# Nanobody mutations at the surface of a DUF4262 protein

The starting design is a nanobody (VHH) of 122 residues, modelled against a DUF4262 domain-containing protein from Sphingomonadaceae. All structures are predictions, and each mutation's effect is inferred from the modelled interface rather than measured.

Target sequence: MRSMPVSALYTIGNARLGLPELLIIGNFAPPLMASVLNEVGRRMRQADQVPDRDIDIGGAFPIRPRLAGATSRSACTNQVGRFLGHEEYAVVQLLLPDPMGLYPGEAGCDPRYDVPRP

Starting nanobody: QVQLVESGGGLVQPGGSLRLSCAASGFTISDYIMGWYRQAPGKQRELVARFLSPSRTGYADSVKGRFTISGDNAKNTVYLQMNSLKPEDTAVYYCNADRSRYDDDGGGADYWGQGTQVTVSS

Computed backbone of the complex, before any changes:
Amino acid sequence: MRSMPVSALYTIGNARLGLPELLIIGNFAPPLMASVLNEVGRRMRQADQVPDRDIDIGGAFPIRPRLAGATSRSACTNQVGRFLGHEEYAVVQLLLPDPMGLYPGEAGCDPRYDVPRP
Amino acid sequence: QVQLVESGGGLVQPGGSLRLSCAASGFTISDYIMGWYRQAPGKQRELVARFLSPSRTGYADSVKGRFTISGDNAKNTVYLQMNSLKPEDTAVYYCNADRSRYDDDGGGADYWGQGTQVTVSS
Repeated sequence: MRSMPVSALYTIGNARLGLPELLIIGNFAPPLMASVLNEVGRRMRQADQVPDRDIDIGGAFPIRPRLAGATSRSACTNQVGRFLGHEEYAVVQLLLPDPMGLYPGEAGCDPRYDVPRP
Repeated sequence: QVQLVESGGGLVQPGGSLRLSCAASGFTISDYIMGWYRQAPGKQRELVARFLSPSRTGYADSVKGRFTISGDNAKNTVYLQMNSLKPEDTAVYYCNADRSRYDDDGGGADYWGQGTQVTVSS
């Protein structure tokens, strides 16, 4: 998993299965980010299905998947392209809610959680 | 057709109580993150409380200990019990239902009620 100027972690390898790579942005504890990526990744691979709805992994509020824009590949997940040898892959950002259940971009979201959505 | 119908607003003295109700139709509330927001004149709309299940709730700091959000799946209705009301709680209160729209840039929040006025005045 790789980091960026704003702390980030992402998967490498799901694209070979025809599935998106998963991305978390934020200054969260690395073990937390890794555990979320691993669990959502495991479920995604078992279902062979893009995560496109809120995902309940036992936290106070669900993890919210969001299809990342095309710039996310070059700005956020460039090691995936190096691993694959091409740029033909999708990225799904996993949005972590703040303690009140607000997601990035919602008014009043805790600034620690209100991360970029590339 | 989706509807959120709010009720229970009104005029109340400081220290009083009100219970707001939000009856939902056209969807099942357990599939959504339900919430109450409020907007006072000249201010931005702000989150008051969110509800996913009885053990999974969130509250704004300004209302913790005074307000309680709850849901009744059988009636498809969400409630906001407001106790120890203060003049600063005066606002239009909106019910909201939120679920991920995977490719949406807006960050959720799909359905809104029309709002109910709460006025706390001596």

Numbering is sequential along each chain and follows no antibody scheme. The nanobody's I33 (CDR1), R50 and L52 (CDR2) gather around target F61, while its framework residue L47 rests on target M100 and L102. Binder R50 and R56 form salt bridges with target E106 and D56, respectively. CDR3 lies along the target strand carrying R64, P65 and R66.

Each trial mutates the nanobody and is compared with the template, the best design up to that point. Mutations are carried forward only where stated.

## Trial 1: S100→H, G108→H

In CDR3, S100 lies against target R53 and R64, while G108 has no lasting contact. The predicted effect is neutral. H100 stays against R64 and gains a backbone hydrogen bond to target D54, and H108 grazes target E106. Binder I33 loses target Y103, so small gains and losses may cancel.

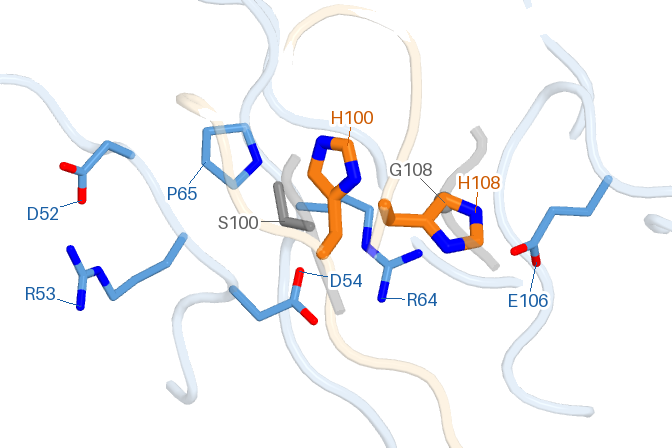
S100→H and G108→H near target D54, R64 and E106, with old side chains in gray, new ones in orange and target residues in blue. Throughout, dashed lines are the polar contacts of just the one model drawn; some don't hold up in repeat predictions, and the text doesn't count them.

## Trial 2: R50→Q, D105→R

R50 contacts target F61, hydrogen-bonds to the G101 backbone and pairs with E106. D105, in CDR3, pairs with target R66. The modelled interface deteriorates sharply, leaving no reliable placement. Both salt bridges become impossible, and the new arginine would probably face like charges.

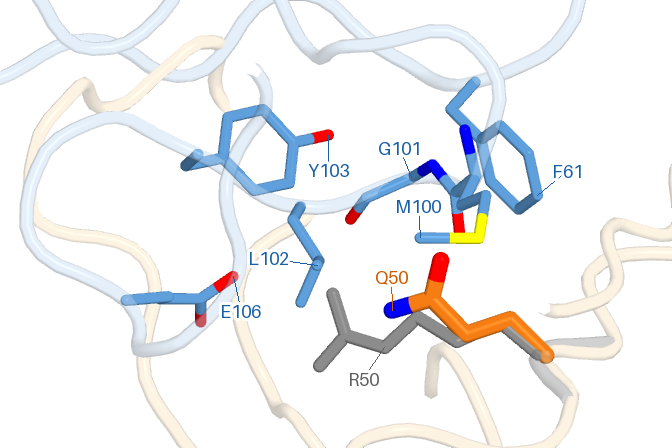
R50→Q laid onto the template's pose, with target F61, G101 and E106.

## Trial 3: T57→R, G107→D

T57 in CDR2 only brushes target F61, and G107 in CDR3 makes no persistent contact. The pair is expected to hurt, and the binder's position becomes uncertain. The original contacts are too sparse to explain this.

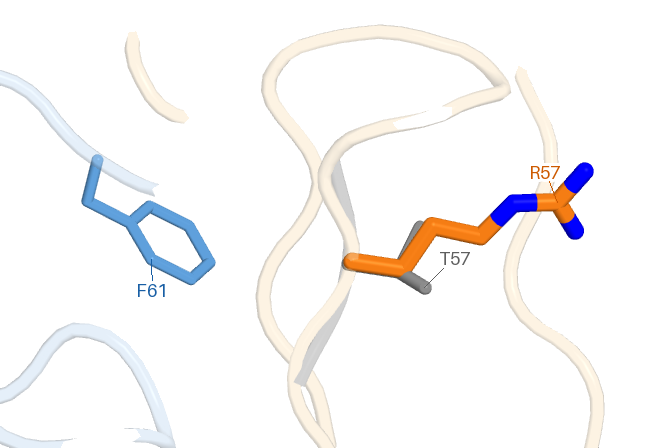
T57→R beside target F61.

## Trial 4: I33→L, G58→Q, D98→W, Y102→I

I33 sits against target F61, P62 and Y103, and G58 skims target F61, P99 and M100. D98 pairs with target R64, while Y102 covers target V50–D52 and P65–L67. The predicted effect is strongly negative, with no dependable pose. Glutamine and tryptophan may crowd the interface, but no single mutation can be blamed.

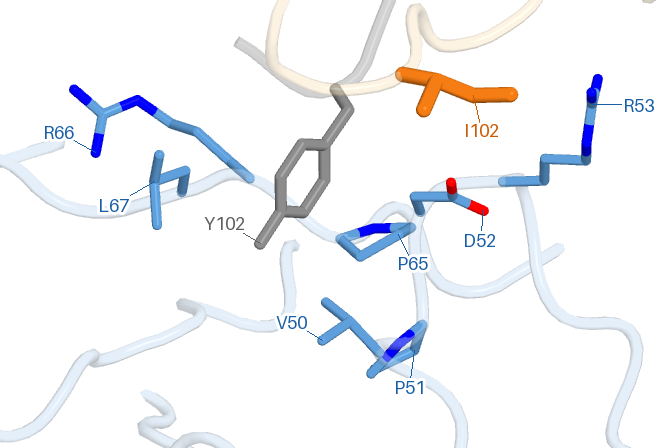
Y102→I laid onto the template's pose, with target V50–R53 and P65–L67.

## Trial 5: G58→N, Y59→Q, R99→L, Y102→D

G58 and Y59 lightly touch target M100, R99 lies near the like-charged target R53, and Y102 spreads around target P65. Together the mutations are expected to hurt badly, and the model finds no convincing arrangement. Any relief of repulsion at position 99 seems to be outweighed.

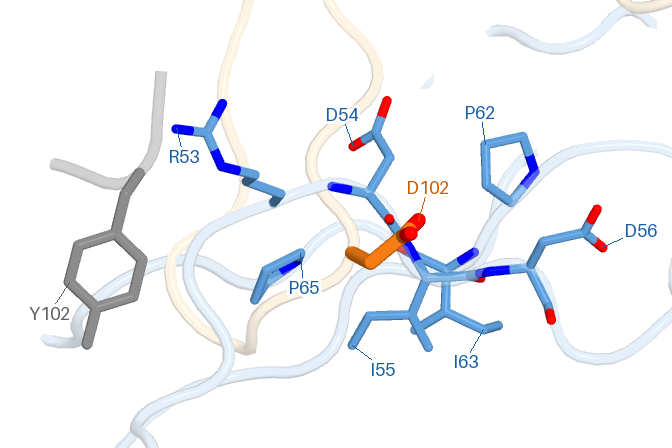
Y102→D laid onto the template's pose, with target R53–D56, P62 and P65.

## Trial 6: R56→H, T57→H, S100→P, Y102→I

R56 pairs with target D56 and hydrogen-bonds to the backbone of target G59 and A60. T57 grazes target F61, while S100 and Y102 lie along the target's R64 strand. The modelled interface deteriorates greatly and has no settled pose. Losing the arginine's charge and constraining CDR3 with proline are both plausible causes.

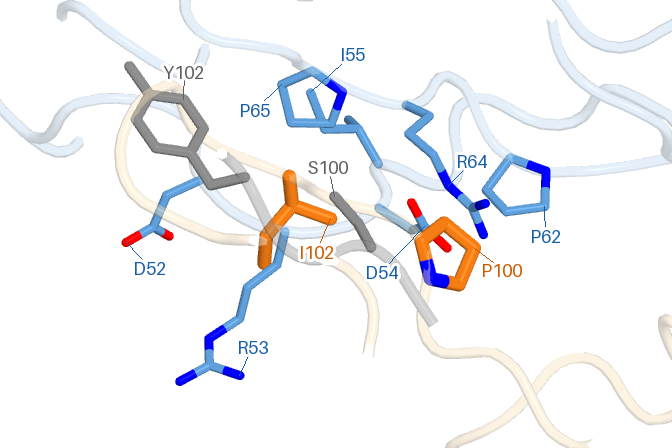
Y102→I and S100→P laid onto the template's pose, with target D52–I55, R64 and P65.

## Trial 7: R99→Q, S100→Q

R99 is close to target R53, and S100 touches both R53 and target R64. The predicted effect is negative, and the placement is unreliable. Removing a like charge might seem useful, but the contacts do not account for the result.

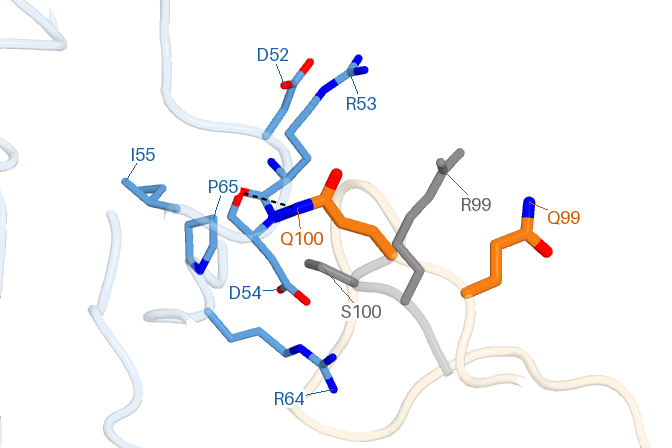
R99→Q and S100→Q near target R53, D54 and R64.

## Trial 8: R99→H, Y102→T

R99 faces target R53, and Y102 adds a backbone hydrogen bond with target L67 to its broad packing. These mutations are expected to hurt, again without a trustworthy pose. Threonine offers less surface than tyrosine, but its effect cannot be separated from the histidine's.

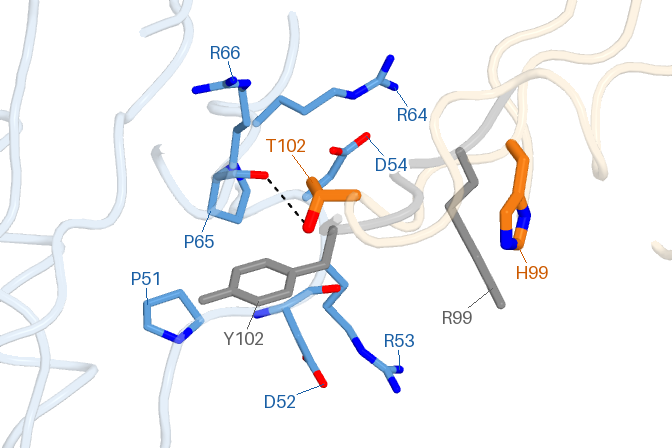
R99→H and Y102→T near target D52, R53, P65 and R66.

## Trial 9: Y59→H, D98→N

Y59 makes glancing contact with target M100. D98 forms a salt bridge with target R64 but also sits near the acidic target E106. The modelled interface improves greatly, and both mutations enter the template.

H59 remains peripheral, while N98 hydrogen-bonds to R64. A neutral amide plausibly keeps that partner without repelling E106, although the two mutations are not tested separately. Elsewhere, binder S100 gains a backbone hydrogen bond to target D54 and R99 moves away from target R53, while binder D110 approaches E106.

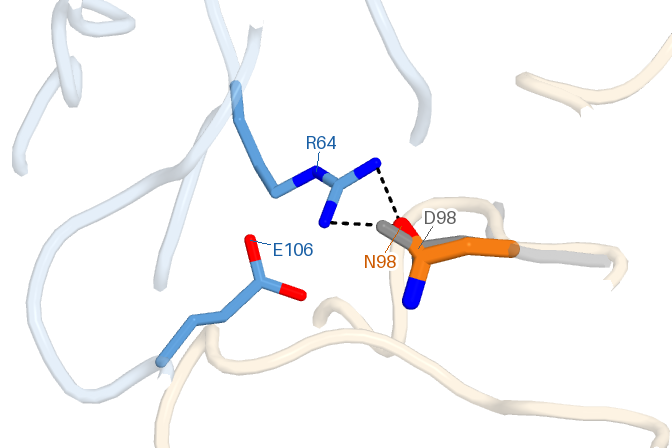
D98→N with target R64 and E106.

## Trial 10: I33→Y, S100→Y

I33 contacts target F61, P62 and Y103, and S100 meets target R53, D54 and R64. The predicted effect is markedly negative. Y33 reaches D54 and keeps Y103 but leaves F61 and P62, while Y100 settles on R64 and target P65. Binder R50 loses its packing on target F61 and G101, and N98 its bond to R64, suggesting that the added bulk displaces central contacts.

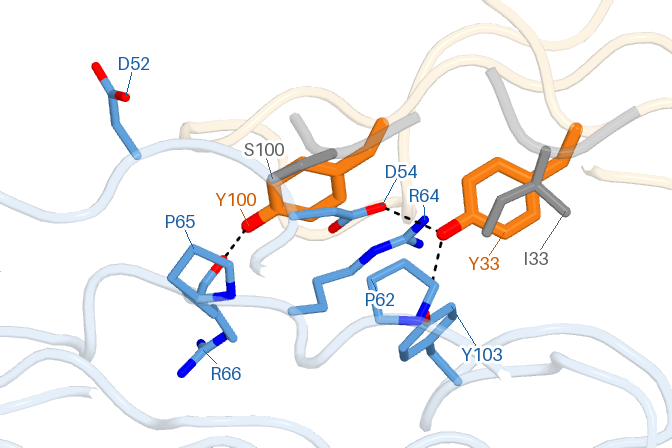
I33→Y and S100→Y with target D54, P62, R64, P65 and Y103.

## Trial 11: R56→H, H59→Y

R56 holds the salt bridge to target D56, and H59 just reaches target M100. The modelled interface deteriorates. H56 keeps a hydrogen bond to the target G59 backbone and touches target A60 and F61, but the salt bridge disappears, as does binder L52's contact with F61. The lost charge pair is a likely cause, though the restored tyrosine may contribute.

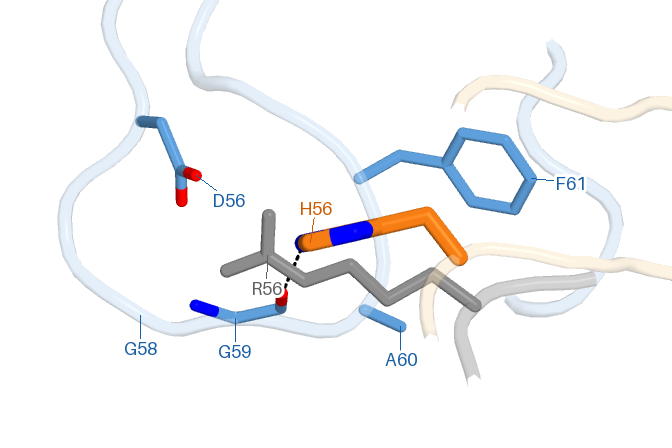
R56→H with target D56 and G58–F61.

## Trial 12: T57→P, D105→S

T57 skims target F61, and D105 pairs with target R66 and R117. The mutations are expected to hurt considerably. S105 retains the backbone hydrogen bond to R117 but neither salt bridge. P57 has no lasting contact and may distort CDR2, since neighbouring R56 releases target G59 and A60. Binder I33 also leaves F61.

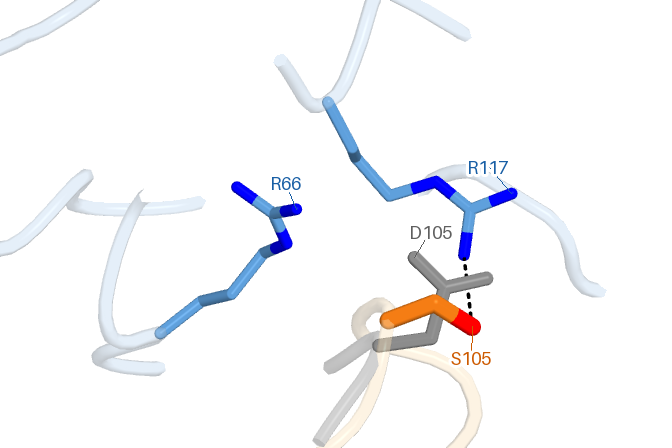
D105→S with target R66 and R117.

## Trial 13: R56→T, T57→L

R56 grips target D56, G59 and A60, whereas T57 hardly reaches target F61. The predicted effect is strongly negative, and no credible pose emerges. Threonine is short and uncharged, so it probably cannot replace the arginine's hold on this loop.

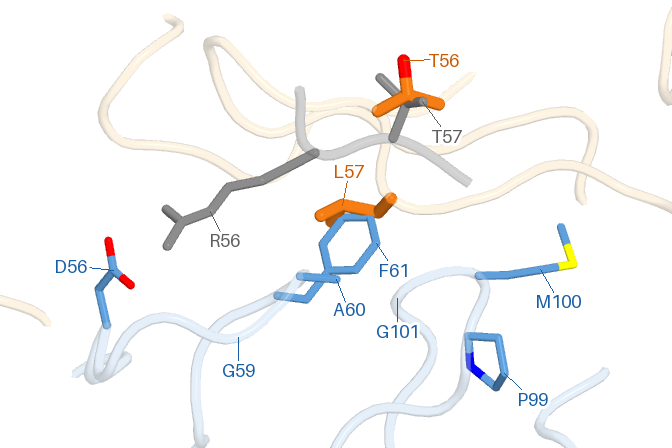
R56→T and T57→L laid onto the template's pose, with target D56 and G59–F61.

## Trial 14: L52→F, Y102→A

L52 rests on target F61 and P62. Y102 contacts target V50, D52, P65–L67 and V92. The pair is expected to help substantially, and both mutations join the template.

F52 keeps the leucine's partners and adds target D56, so its ring may fill the site better. A102 makes no persistent contact, but binder S100 gains a hydrogen bond to the target D54 backbone and G107 gains one to target R64. Whichever mutation drives the gain, the tyrosine's extensive packing is dispensable in this setting.

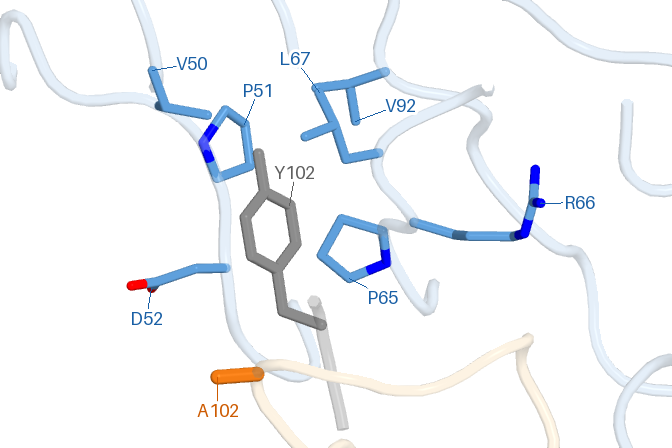
Y102→A with target V50–D52, P65–L67 and V92.

## Trial 15: I33→S, G107→S

I33 lies on target F61, P62 and Y103, and the G107 backbone bonds to target R64. The modelled interface deteriorates severely. S33 only grazes F61 and P62, and S107 loses the bond. Serine is probably too small and polar for the hydrophobic patch, and may also disfavor the loop shape that glycine allows.

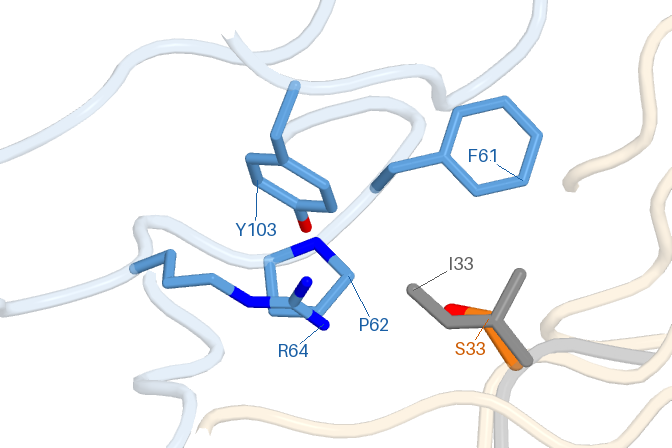
I33→S with target F61, P62, R64 and Y103.

## Trial 16: T57→I, D105→Y

T57 brushes target F61, while D105 holds target R117 through a salt bridge and a backbone hydrogen bond. The predicted effect is negative. I57 remains marginal, and Y105 leans on target R66 but gives up R117. Binder G107 also loses its bond to target R64. Aromatic packing appears a poor substitute for the charge pair.

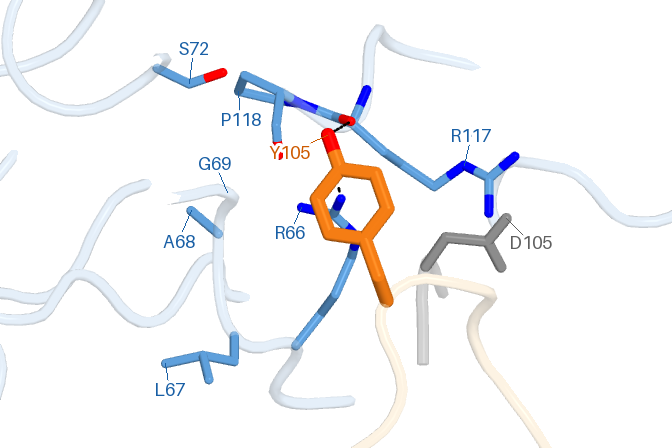
D105→Y with target R66 and R117, the old binder laid onto the new pose.

## Trial 17: P54→E, S100→W, A102→Y, D104→T

P54 in CDR2 and A102 have no lasting contact, D104 skims target R66, and S100 meets target R53, D54 and R64. The modelled interface improves, and all four mutations pass into the template.

W100 spreads across target D52–D54, R64 and P65, with hydrogen bonds to D54 and the P65 backbone. Binder D105 gains packing on R66, while E54, Y102 and T104 make no steady contact. The broad indole ring is the likeliest contributor, but it is not tested alone.

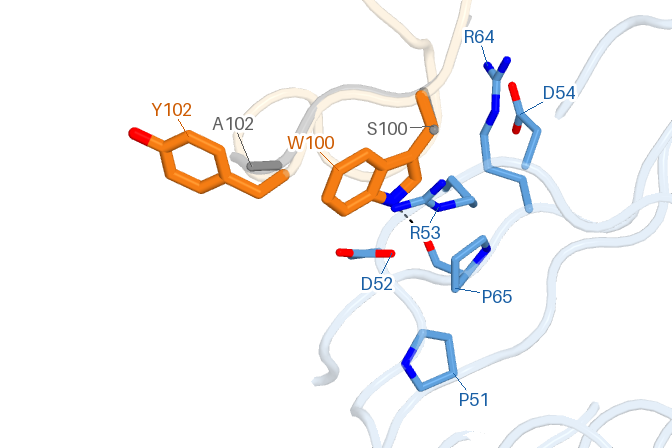
S100→W and A102→Y with target P51–D54, R64 and P65.

## Trial 18: R50→W, R99→F

R50 engages target F61, G101 and E106, while R99 lightly touches target D54 and R64. The mutations are expected to hurt greatly, and the binder has no reliable placement. Tryptophan cannot form the E106 salt bridge and may be too bulky here, though F99 could share responsibility.

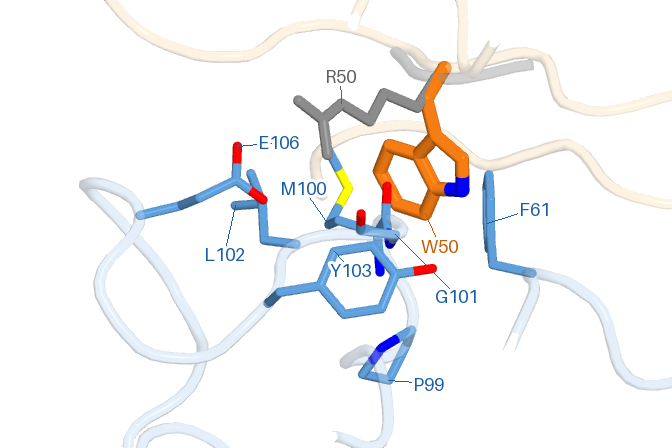
R50→W laid onto the template's pose, with target F61, G101 and E106.

## The resulting design

The best design comes from trial 17. Its interface is confidently modelled and predicted to be far better than the starting one. It carries L52→F, P54→E, Y59→H, D98→N, S100→W and D104→T, with position 102 back to tyrosine.

Final nanobody: QVQLVESGGGLVQPGGSLRLSCAASGFTISDYIMGWYRQAPGKQRELVARFFSESRTGHADSVKGRFTISGDNAKNTVYLQMNSLKPEDTAVYYCNANRWRYDTDGGGADYWGQGTQVTVSS

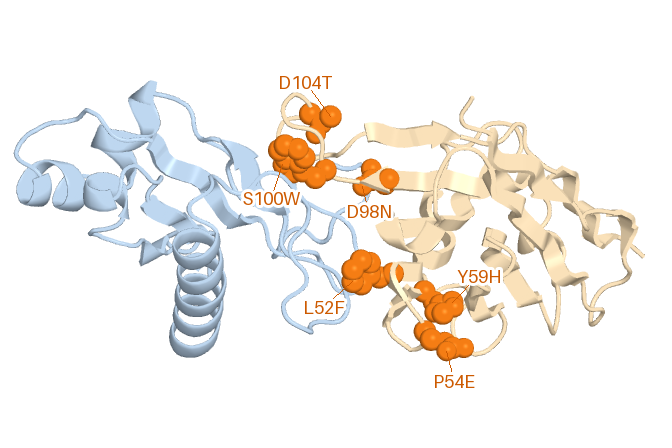
The whole complex, with the target pale blue, the binder pale orange and side chains that differ from the start as orange spheres.

## What the predictions favor

Because mutations come in groups, preferences at single positions are inferences. The predictions favor hydrophobic cover over target F61 and P62, supplied by binder I33 and F52, with L47 against target M100 and L102. Around this patch they favor complementary charges: binder R50 for target E106, R56 for target D56, and D105 for target R66 and R117.

Target R64 suits a neutral hydrogen-bonding side chain at binder position 98 and the backbone of glycines 106 and 107. Tryptophan at 100 fits between R64 and the target's D52–D54 loop, although tyrosine there, paired with Y33, fares poorly. Position 102 need not contact the target.

The changes to avoid are those that remove the salt bridges at 50, 56 or 105, or replace I33 with a much smaller or larger residue. Every variant replacing T57, R99 or G107 also fares worse, so even lightly engaged positions deserve caution.